# Nanobody variants against an Actinomycetota lipoprotein antigen

The target is a lipoprotein antigen from Actinomycetota.

Target sequence: MNIRIVLLAAASAAALTACGSQEPALGTRTAQVSVNGQQTAKIPVECSQAGWTWLISDFGEKTPGFSASVSTGDNVAAHSVEIRDLEGFTGAFWEGTVGDGKAVINDSIIKITGTAKGSFADNPTEAAEAKYEITTTC

Starting nanobody: EVQLVESGGGLVQPGGSLRLSCAASGFTVSSHYMSWVRQAPGKGLEWIGRIDTKGNLEYNPSLQSLVTISRDNSKNTLYLQMNSLRAEDTATYYCAREEGDEYALEYWGQGTTVTVSS

This is the structural model for those sequences.
């Protein structure tokens, strides 16, 4: 799984922080997700475009992970966000149905913010909402 | 291994009807919330609706009059019936399994394409 990405490890490793090892390889796109203000490490993502729409997902739609769809161009908008076990939360925004979302694009940075409906892993039978923010440079 | 395979897409005339199928393997379809989602060319993902473990249905209000979701447990198969199809219903249609009752979709099929010719 996450390589623990090792961390952190020993004292001197501080210089290896990762350091670069936590940074994606050259040419790999990443995103960061926050859930109620708790931010993930950088997540490698796949960004694909169909017309004016970007589909952003971690590879294979794995858990833990996320996916999102946004339109660009004259009408920048968020259409969906799915969060799968990030910061203990699993839930979604689906335009017109549950949750909410909006997207902005500045200097090639896509930021998606809103509220997702779902539950937290430590209380999975109780419906919950979480505020999310996704930032990526597709 | 969980797999979902959609079928039944193709070319249909405006005003026509079409039933899509989603054959599931590796799990029992009636034991999970199951959803349909579509993506029209150049558009974002649009959630169509879902069926829960008891057979209750929930639909996107904007599509409710056009679609009906059903399930055949003996065939482990989910269906999407679409009627009065329009050019804007041209899309790739996906079935997906929800993670619990959370609207987050963990397993997706590869999709089946419906083209409504004008």
């Amino acid at each position: 799984m996450n390589i623990r990405i090792v961390l952190l490890a020993a004292a001197s490793a501080a210089a290896l922080t990762a350091c670069g090892s936590q940074e994606p390889a050259l040419g790999t796109r990443t995103a960061q997700v926050s859930v109620n203000g708790q931010q993930t490490a950088k997540i490698p993502v796949e960004c694909s475009q169909a017309g004016w729409t970007w589909l952003i997902s971690d590879f294979g739609e794995k858990t833990p992970g996320f996916s999102a769809s946004v339109s660009t161009g004259d009408n920048v908008a968020a259409h969906s966000v799915e969060i799968r076990d990030l910061e203990g939360f699993t839930g979604a925004f689906w335009e017109g149905t549950v949750g909410d979302g909006k997207a902005v694009i500045n200097d090639s940075i896509i930021k998606i913010t809103g509220t997702a409906k779902g539950s937290f892993a430590d209380n999975p039978t109780e419906a919950a909402e979480a505020k999310y923010e996704i930032t990526t440079t597709c | 291994e969980v797999q979902l395979v959609e079928s039944g897409g193709g070319l249909v005339q405006p005003g026509g009807s079409l039933r899509l199928s989603c054959a599931a393997s590796g799990f029992t379809v009636s034991s999970h919330y199951m959803s349909w989602v579509r993506q029209a060319p150049g558009k974002g993902l649009e959630w169509i609706g879902r069926i829960d473990t008891k057979g209750n249905l929930e639909y996107n209000p904007s599509l409710q009059s056009l679609v009906t979701i059903s399930r055949d447990n003996s065939k482990n198969t989910l269906y999407l019936q679409m009627n009065s199809l329009r050019a804007e219903d041209t899309a790739t249609y996906y079935c997906a399994r929800e993670e619990g009752d959370e609207y987050a979709l963990e397993y997706w099929g590869q999709g089946t394409t419906v083209t409504v010719s004008s």

All structures and binding changes described here are computed predictions, not laboratory measurements.

## CDR3 along the target strand from Thr90 to Trp94

Round 1 makes p.Ala104Gln in the nanobody's CDR3 (numbering is sequential along each chain), and this variant's interface is predicted to bind worse than that of the starting design. Ala104 rests against target Gly91, whereas the glutamine variant cannot be placed reliably on the target. Glycine has no side chain, so its partner lies close to the target backbone, where glutamine may lack room. The starting design remains the current lead.

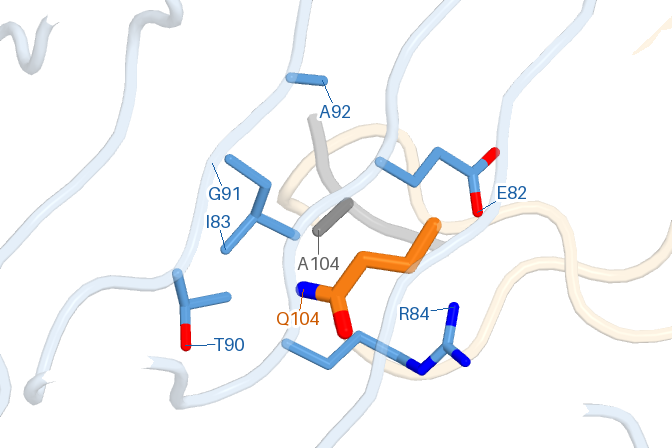
Close-up of p.Ala104Gln, with the old side chain in gray, the new one in orange and target residues, including Thr90, Gly91 and Ala92, in blue. Each close-up shows one of several predicted models, with close polar atoms joined by dashes; the discussion ignores those that don't recur across predictions.

In round 2, the modeled complex with the p.Tyr103Ile variant is far less tight than with the current lead. Tyr103 of CDR3 hydrogen-bonds through its backbone to target Trp94 and leans on Val98 in the following target loop. With isoleucine, no dependable binding mode emerges. A side chain that branches next to the backbone may be a poor substitute for a flat ring here.

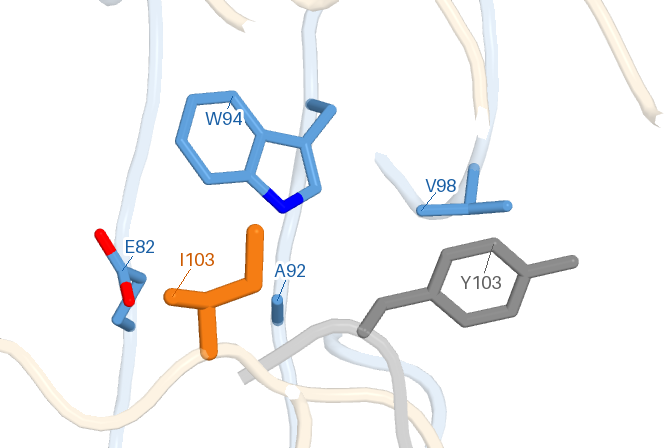
The p.Tyr103Ile variant laid onto the earlier design's pose, with target Glu82, Ala92, Trp94 and Val98.

Round 3 models p.Leu105Glu, which appears to impair binding severely. Leu105 of CDR3 lies against target Glu82 and Trp94, and its backbone hydrogen-bonds to that glutamate. The variant's position on the target is uncertain, but a plausible reading is that the new carboxylate is repelled by Glu82 and makes a poor neighbor for the tryptophan ring.

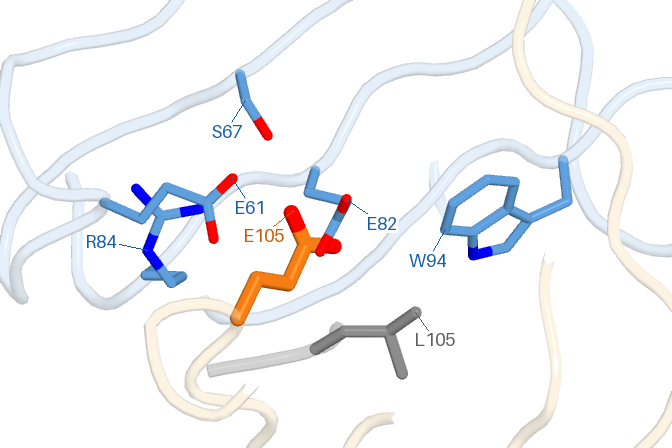
The p.Leu105Glu variant superposed on the earlier design's pose, with target Glu61, Glu82, Arg84 and Trp94.

If p.Tyr103Val is engineered into the nanobody, as in round 4, the target is expected to find it a much looser partner. The tyrosine's contacts with target Trp94 and Val98 give way to a complex too uncertain to interpret. Valine is branched like isoleucine and shorter still, which suggests that hydrophobicity alone does not satisfy this position.

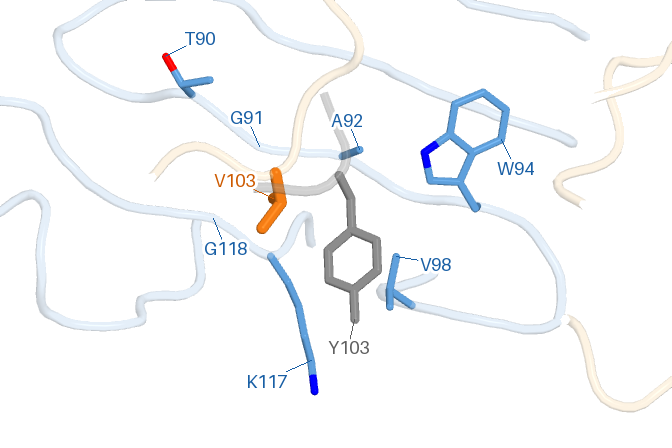
The p.Tyr103Val variant laid onto the earlier design's pose, near target Ala92, Trp94, Val98 and Lys117.

Per the model, p.Ala104Pro in round 5 probably impairs recognition of the target by a wide margin. Alanine sits on target Gly91, but with proline the nanobody finds no well-defined placement. Proline restricts the backbone and lacks an amide hydrogen, which could be awkward between binder residues 103 and 105, both of which hydrogen-bond to the target through their main chain.

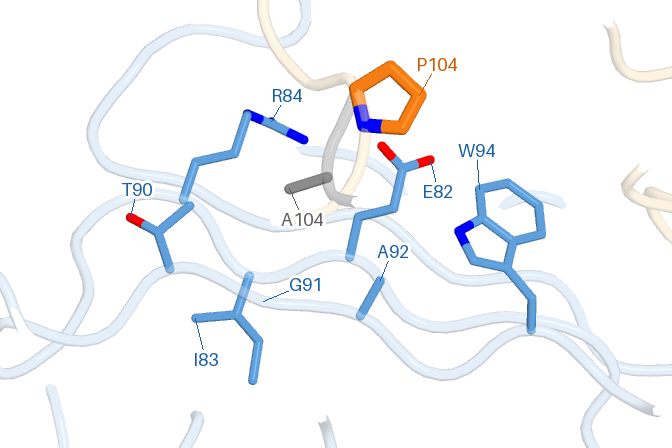
The p.Ala104Pro variant overlaid on the earlier design's pose, with target Glu82, Thr90, Gly91, Ala92 and Trp94.

The round 6 variant, p.Tyr103Leu + p.Ala104Arg, has far lower predicted affinity than the current lead. The original pair touches target Trp94, Val98 and Gly91, and the new pair yields no trustworthy contacts. Arginine may be too bulky for the space over Gly91, although this round cannot separate its effect from the loss of the tyrosine.

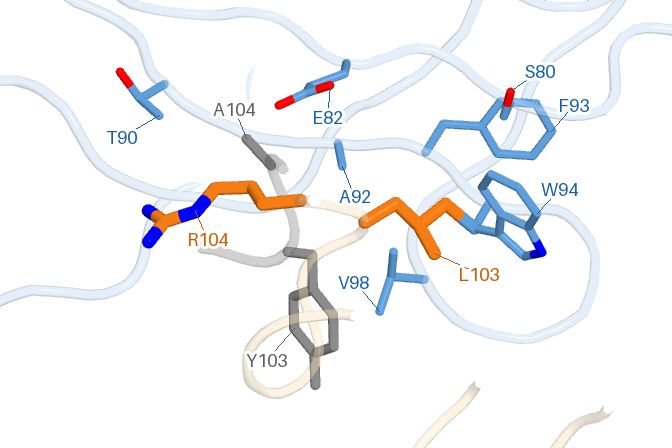
Close-up of p.Tyr103Leu + p.Ala104Arg, with target Glu82, Thr90, Ala92, Trp94 and Val98.

For p.Tyr103Arg, in round 7, the interface is predicted to bind far worse. The arrangement against target Trp94 and Val98 is again replaced by an unreliable one. Arginine has length, but its flexible, charged side chain presumably suits this largely nonpolar patch less well than an aromatic ring does. None of the mutations so far is carried forward.

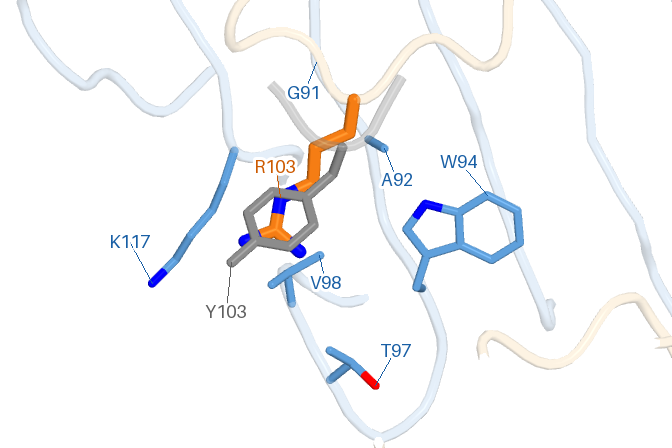
The p.Tyr103Arg variant laid onto the earlier design's pose, with target Trp94, Thr97, Val98 and Lys117.

## CDR3 positions 105 and 106, and CDR1

In round 8, the complex with the p.Glu106Arg variant is computed to be about as tight as with the current lead. Glu106 of CDR3 only grazes target Glu61, and arginine makes no lasting contact with the target. Tolerance of a charge reversal suggests that this side chain contributes little to the interface. The mutation is not kept.

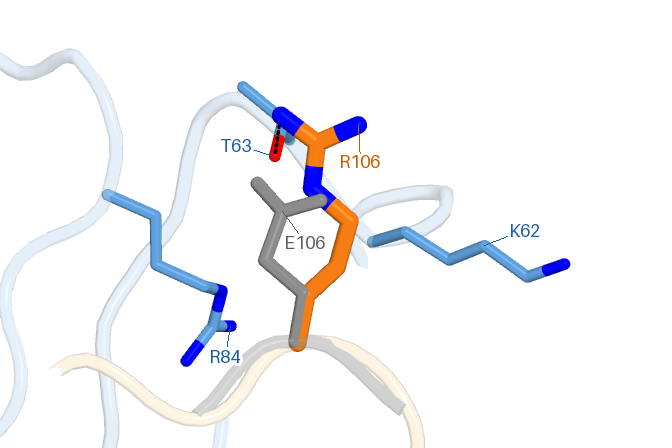
Close-up of p.Glu106Arg, with target Lys62, Thr63 and Arg84.

Round 9 models p.Leu105Val, which appears to leave binding essentially unaffected. Valine keeps both the backbone hydrogen bond and the packing with target Glu82, but no longer reaches target Trp94. Binder framework residue Leu45 also loses touch with target Leu55. A smaller nonpolar residue thus seems acceptable where glutamate is not, and the current lead stays as it is.

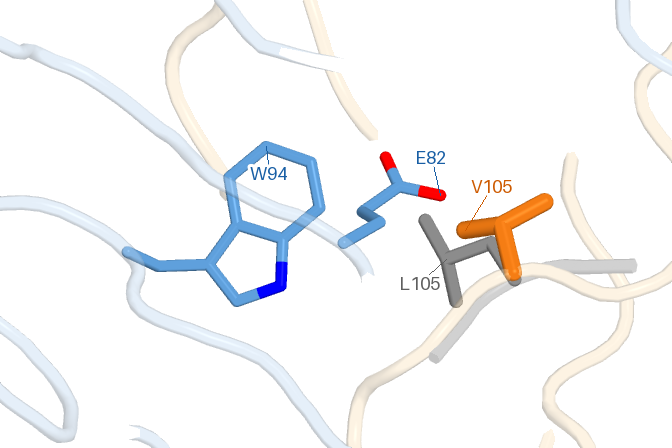
Close-up of p.Leu105Val, with the old binder laid onto the new pose beside target Glu82 and Trp94.

If p.Val29Ile is introduced, as in round 10, the target is expected to find the nanobody a more or less unchanged partner. Neither residue at this CDR1 position engages the target consistently, which fits the neutral result. The backbone hydrogen bond from binder Leu45 to target Ser69 drops out at no apparent cost. Val29 is retained.

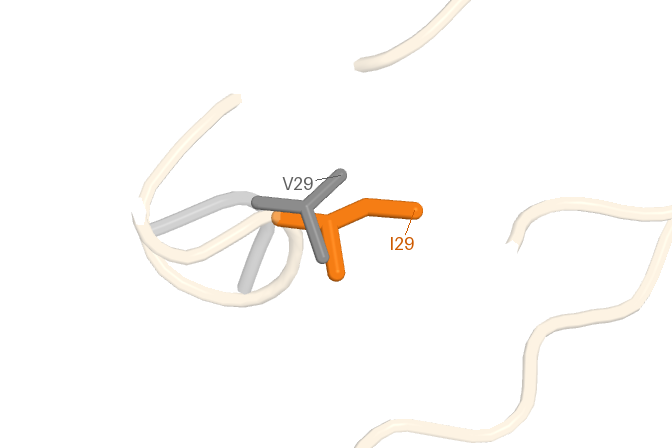
Close-up of p.Val29Ile, with no target residue near enough to be drawn.

Per the model, p.Leu105Met in round 11 probably enhances recognition of the target. Methionine preserves the backbone hydrogen bond to target Glu82 and the contact with target Trp94, while no longer pressing against the glutamate. Its flexible, sulfur-containing chain may fit the indole ring better than leucine does, though no added contact accounts for the gain. This variant becomes the current lead.

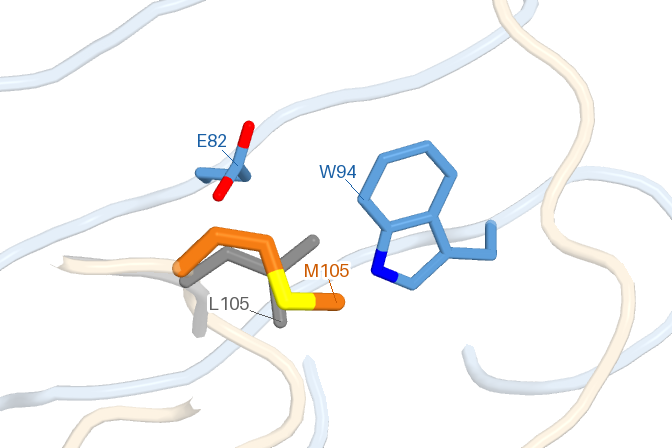
Close-up of p.Leu105Met, with target Glu82 and Trp94.

## CDR3 positions 102 to 104 and the target loop at Gly118

The round 12 variant, p.Glu102Asp + p.Ala104Leu, has far lower computed affinity than the current lead. In the lead, binder Glu102 lies against target Thr90 and Gly118 and hydrogen-bonds to target Ser119, including its backbone. Binder Ala104 lightly brushes two target strands, at Glu82 to Arg84 and Thr90 to Ala92. The double mutant has no credible placement. Crowding by leucine would match the earlier results at 104, but this round alone cannot assign the loss.

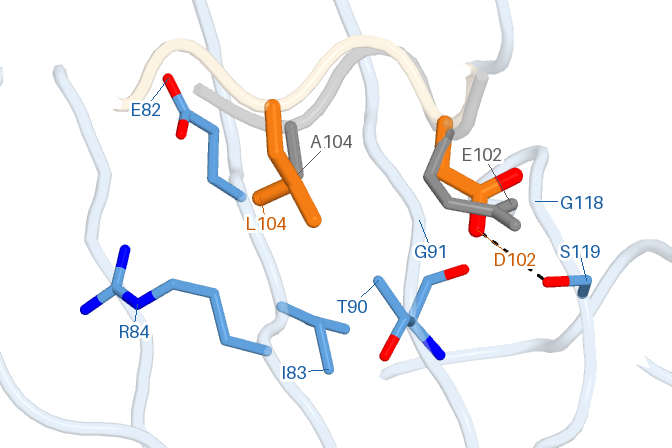
Close-up of p.Glu102Asp + p.Ala104Leu, with target Glu82, Arg84, Thr90, Gly91, Gly118 and Ser119.

For p.Glu102Ser, in round 13, the interface is predicted to bind far better. Serine stays against target Thr90 and gives up the contacts with target Gly118 and Ser119. Meanwhile, binder Ala104 settles onto target Gly91, and the binder's framework Tyr94 meets target Leu7. A shorter side chain may let CDR3 sit closer to the target strand, outweighing the lost hydrogen bonds. The current lead now carries Ser102 and Met105.

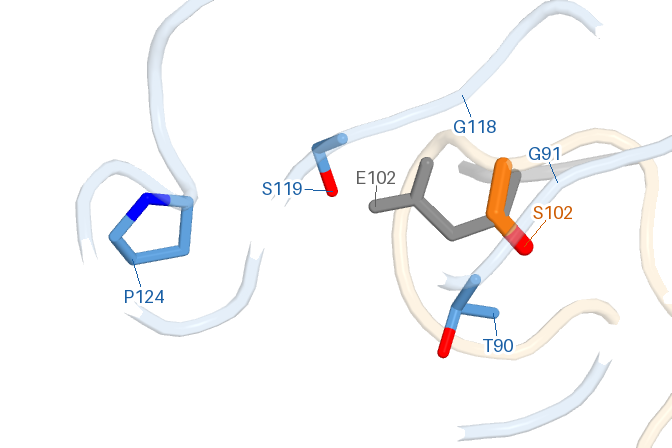
Close-up of p.Glu102Ser, with target Thr90, Gly91, Gly118 and Ser119.

In round 14, the modeled complex with the p.Tyr103Leu variant is less tight than with the current lead. Leucine retains the backbone hydrogen bond to target Trp94 and the contact with target Val98. However, binder Ala104 no longer rests on target Gly91, and binder Tyr94 leaves target Leu7. The tyrosine at 103 may therefore help seat the surrounding loop, and it stays in the lead.

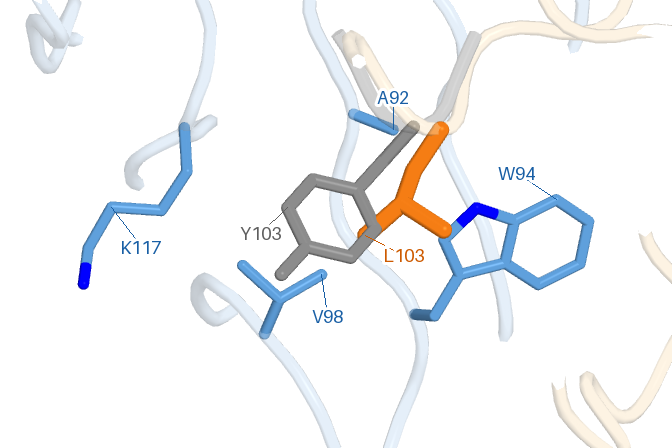
Close-up of p.Tyr103Leu, with target Ala92, Trp94, Val98 and Lys117.

Round 15 models p.Ser102Asp, which appears to leave binding about the same, so serine stays. Aspartate keeps target Thr90 and restores glutamate's contacts with target Gly118 and Ser119, while binder Tyr94 loses target Leu7. Since an acidic residue can match serine, glutamate's drawback is more likely its length than its charge. This variant also differs from that of round 12 only at position 104, which points to Leu104 as the cause of that predicted loss.

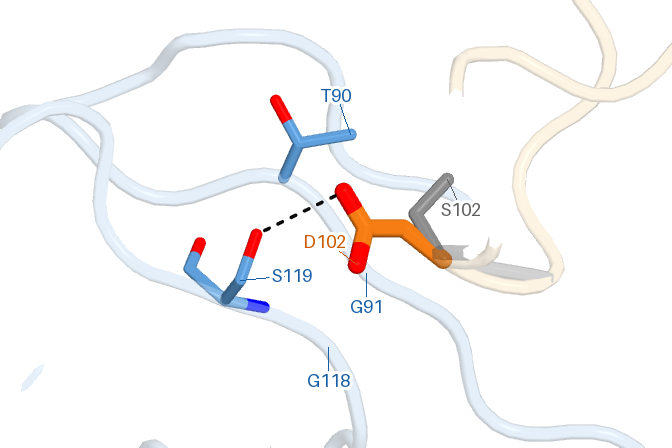
Close-up of p.Ser102Asp, with target Thr90, Gly91, Gly118 and Ser119.

## CDR3 around target Arg84 and Trp94

If p.Glu99Leu + p.Tyr107Val is engineered into CDR3, as in round 16, the target is expected to find the nanobody a tighter partner. Leu99 keeps glutamate's contact with target Thr90 and adds target Arg84, both of which offer nonpolar carbon atoms to a leucine. Tyr107 touches and hydrogen-bonds to target Lys62, whereas Val107 has no persistent partner. Binder Tyr94 also parts from target Leu7. The new packing is a plausible source of the gain, but neither mutation is tested alone. Both join the current lead.

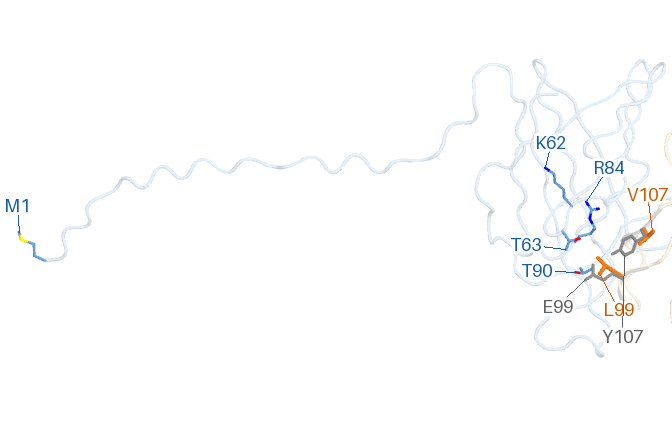
Close-up of p.Glu99Leu + p.Tyr107Val, with target Lys62, Thr63, Arg84 and Thr90.

Per the model, p.Tyr103Phe in round 17 probably impairs recognition of the target. Phenylalanine holds on to the backbone hydrogen bond with target Trp94 and the contact with target Val98, and even adds packing against the tryptophan. The only chemical difference is tyrosine's hydroxyl, so that group seems to matter, though the contacts do not show why. Tyr103 is retained.

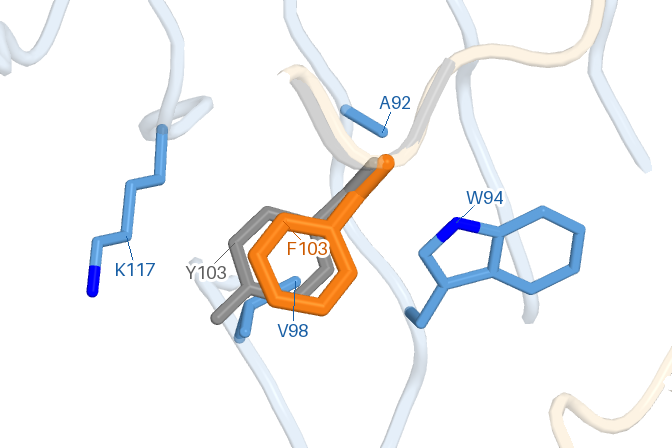
Close-up of p.Tyr103Phe, with target Ala92, Trp94, Val98 and Lys117.

The round 18 variant, p.Leu99Tyr + p.Met105Leu, has lower predicted affinity than the current lead. Tyr99 still lies against target Arg84 and Thr90 and gains a hydrogen bond to target Thr63. Leu105 engages target Glu82 and Trp94 as methionine does, while binder Leu45 loses its backbone hydrogen bond to target Ser69. Reversing the round 11 mutation could account for the decline, so the effect of Tyr99 itself remains open. Neither mutation is kept.

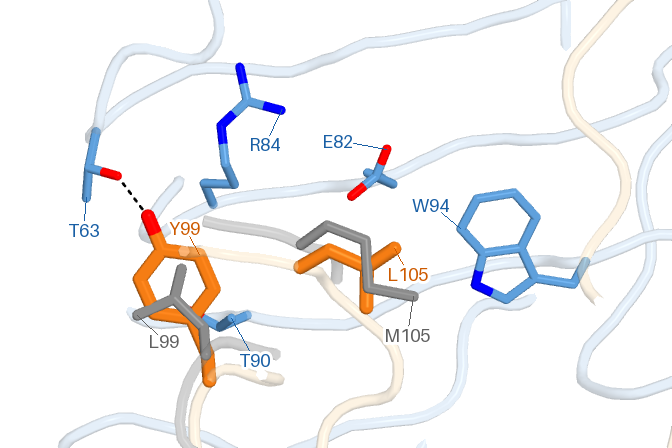
Close-up of p.Leu99Tyr + p.Met105Leu, with target Thr63, Glu82, Arg84, Thr90 and Trp94.

## The interface as a whole

The best design of the series is p.Glu99Leu + p.Glu102Ser + p.Leu105Met + p.Tyr107Val. It is predicted to bind far better than the starting nanobody, and its interface is modeled with confidence.

Final sequence: EVQLVESGGGLVQPGGSLRLSCAASGFTVSSHYMSWVRQAPGKGLEWIGRIDTKGNLEYNPSLQSLVTISRDNSKNTLYLQMNSLRAEDTATYYCARELGDSYAMEVWGQGTTVTVSS

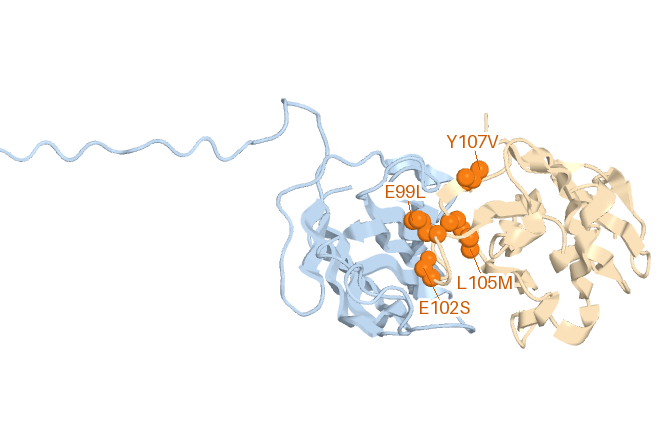
The whole final complex, with the target in pale blue, the binder in pale orange and the side chains that differ from the start as orange spheres.

The predictions favor a binder that lays its CDR3 backbone along the target's strands. Binder Ser102 pairs backbone to backbone with target Ala92, and the main chain of Tyr103 and Met105 hydrogen-bonds to target Trp94 and Glu82, respectively. Target Trp94 is the hydrophobic center, surrounded by binder Met105 and framework residues Val37, Leu45 and Trp47. The framework, which is not varied here, also contributes Trp47 against target Thr97 and backbone hydrogen bonds from Gly42 and Leu45 to target Thr53 and Ser69.

Among binder side chains, the predictions favor tyrosine at 103 and a small alanine at 104 over every replacement tried. Position 102 does best with a short polar residue, serine or aspartate. Position 105 suits a nonpolar one, with methionine ahead of leucine and valine. Leucine at 99, against target Arg84 and Thr90, is supported only together with valine at 107, and the mutations tried at 29 and 106 make little predicted difference.

The predictions argue against bulk or proline at 104, glutamate at 102 or 105, and replacing Tyr103, even with phenylalanine. They also suggest that a close fit of CDR3 against the target matters more than extra side-chain hydrogen bonds.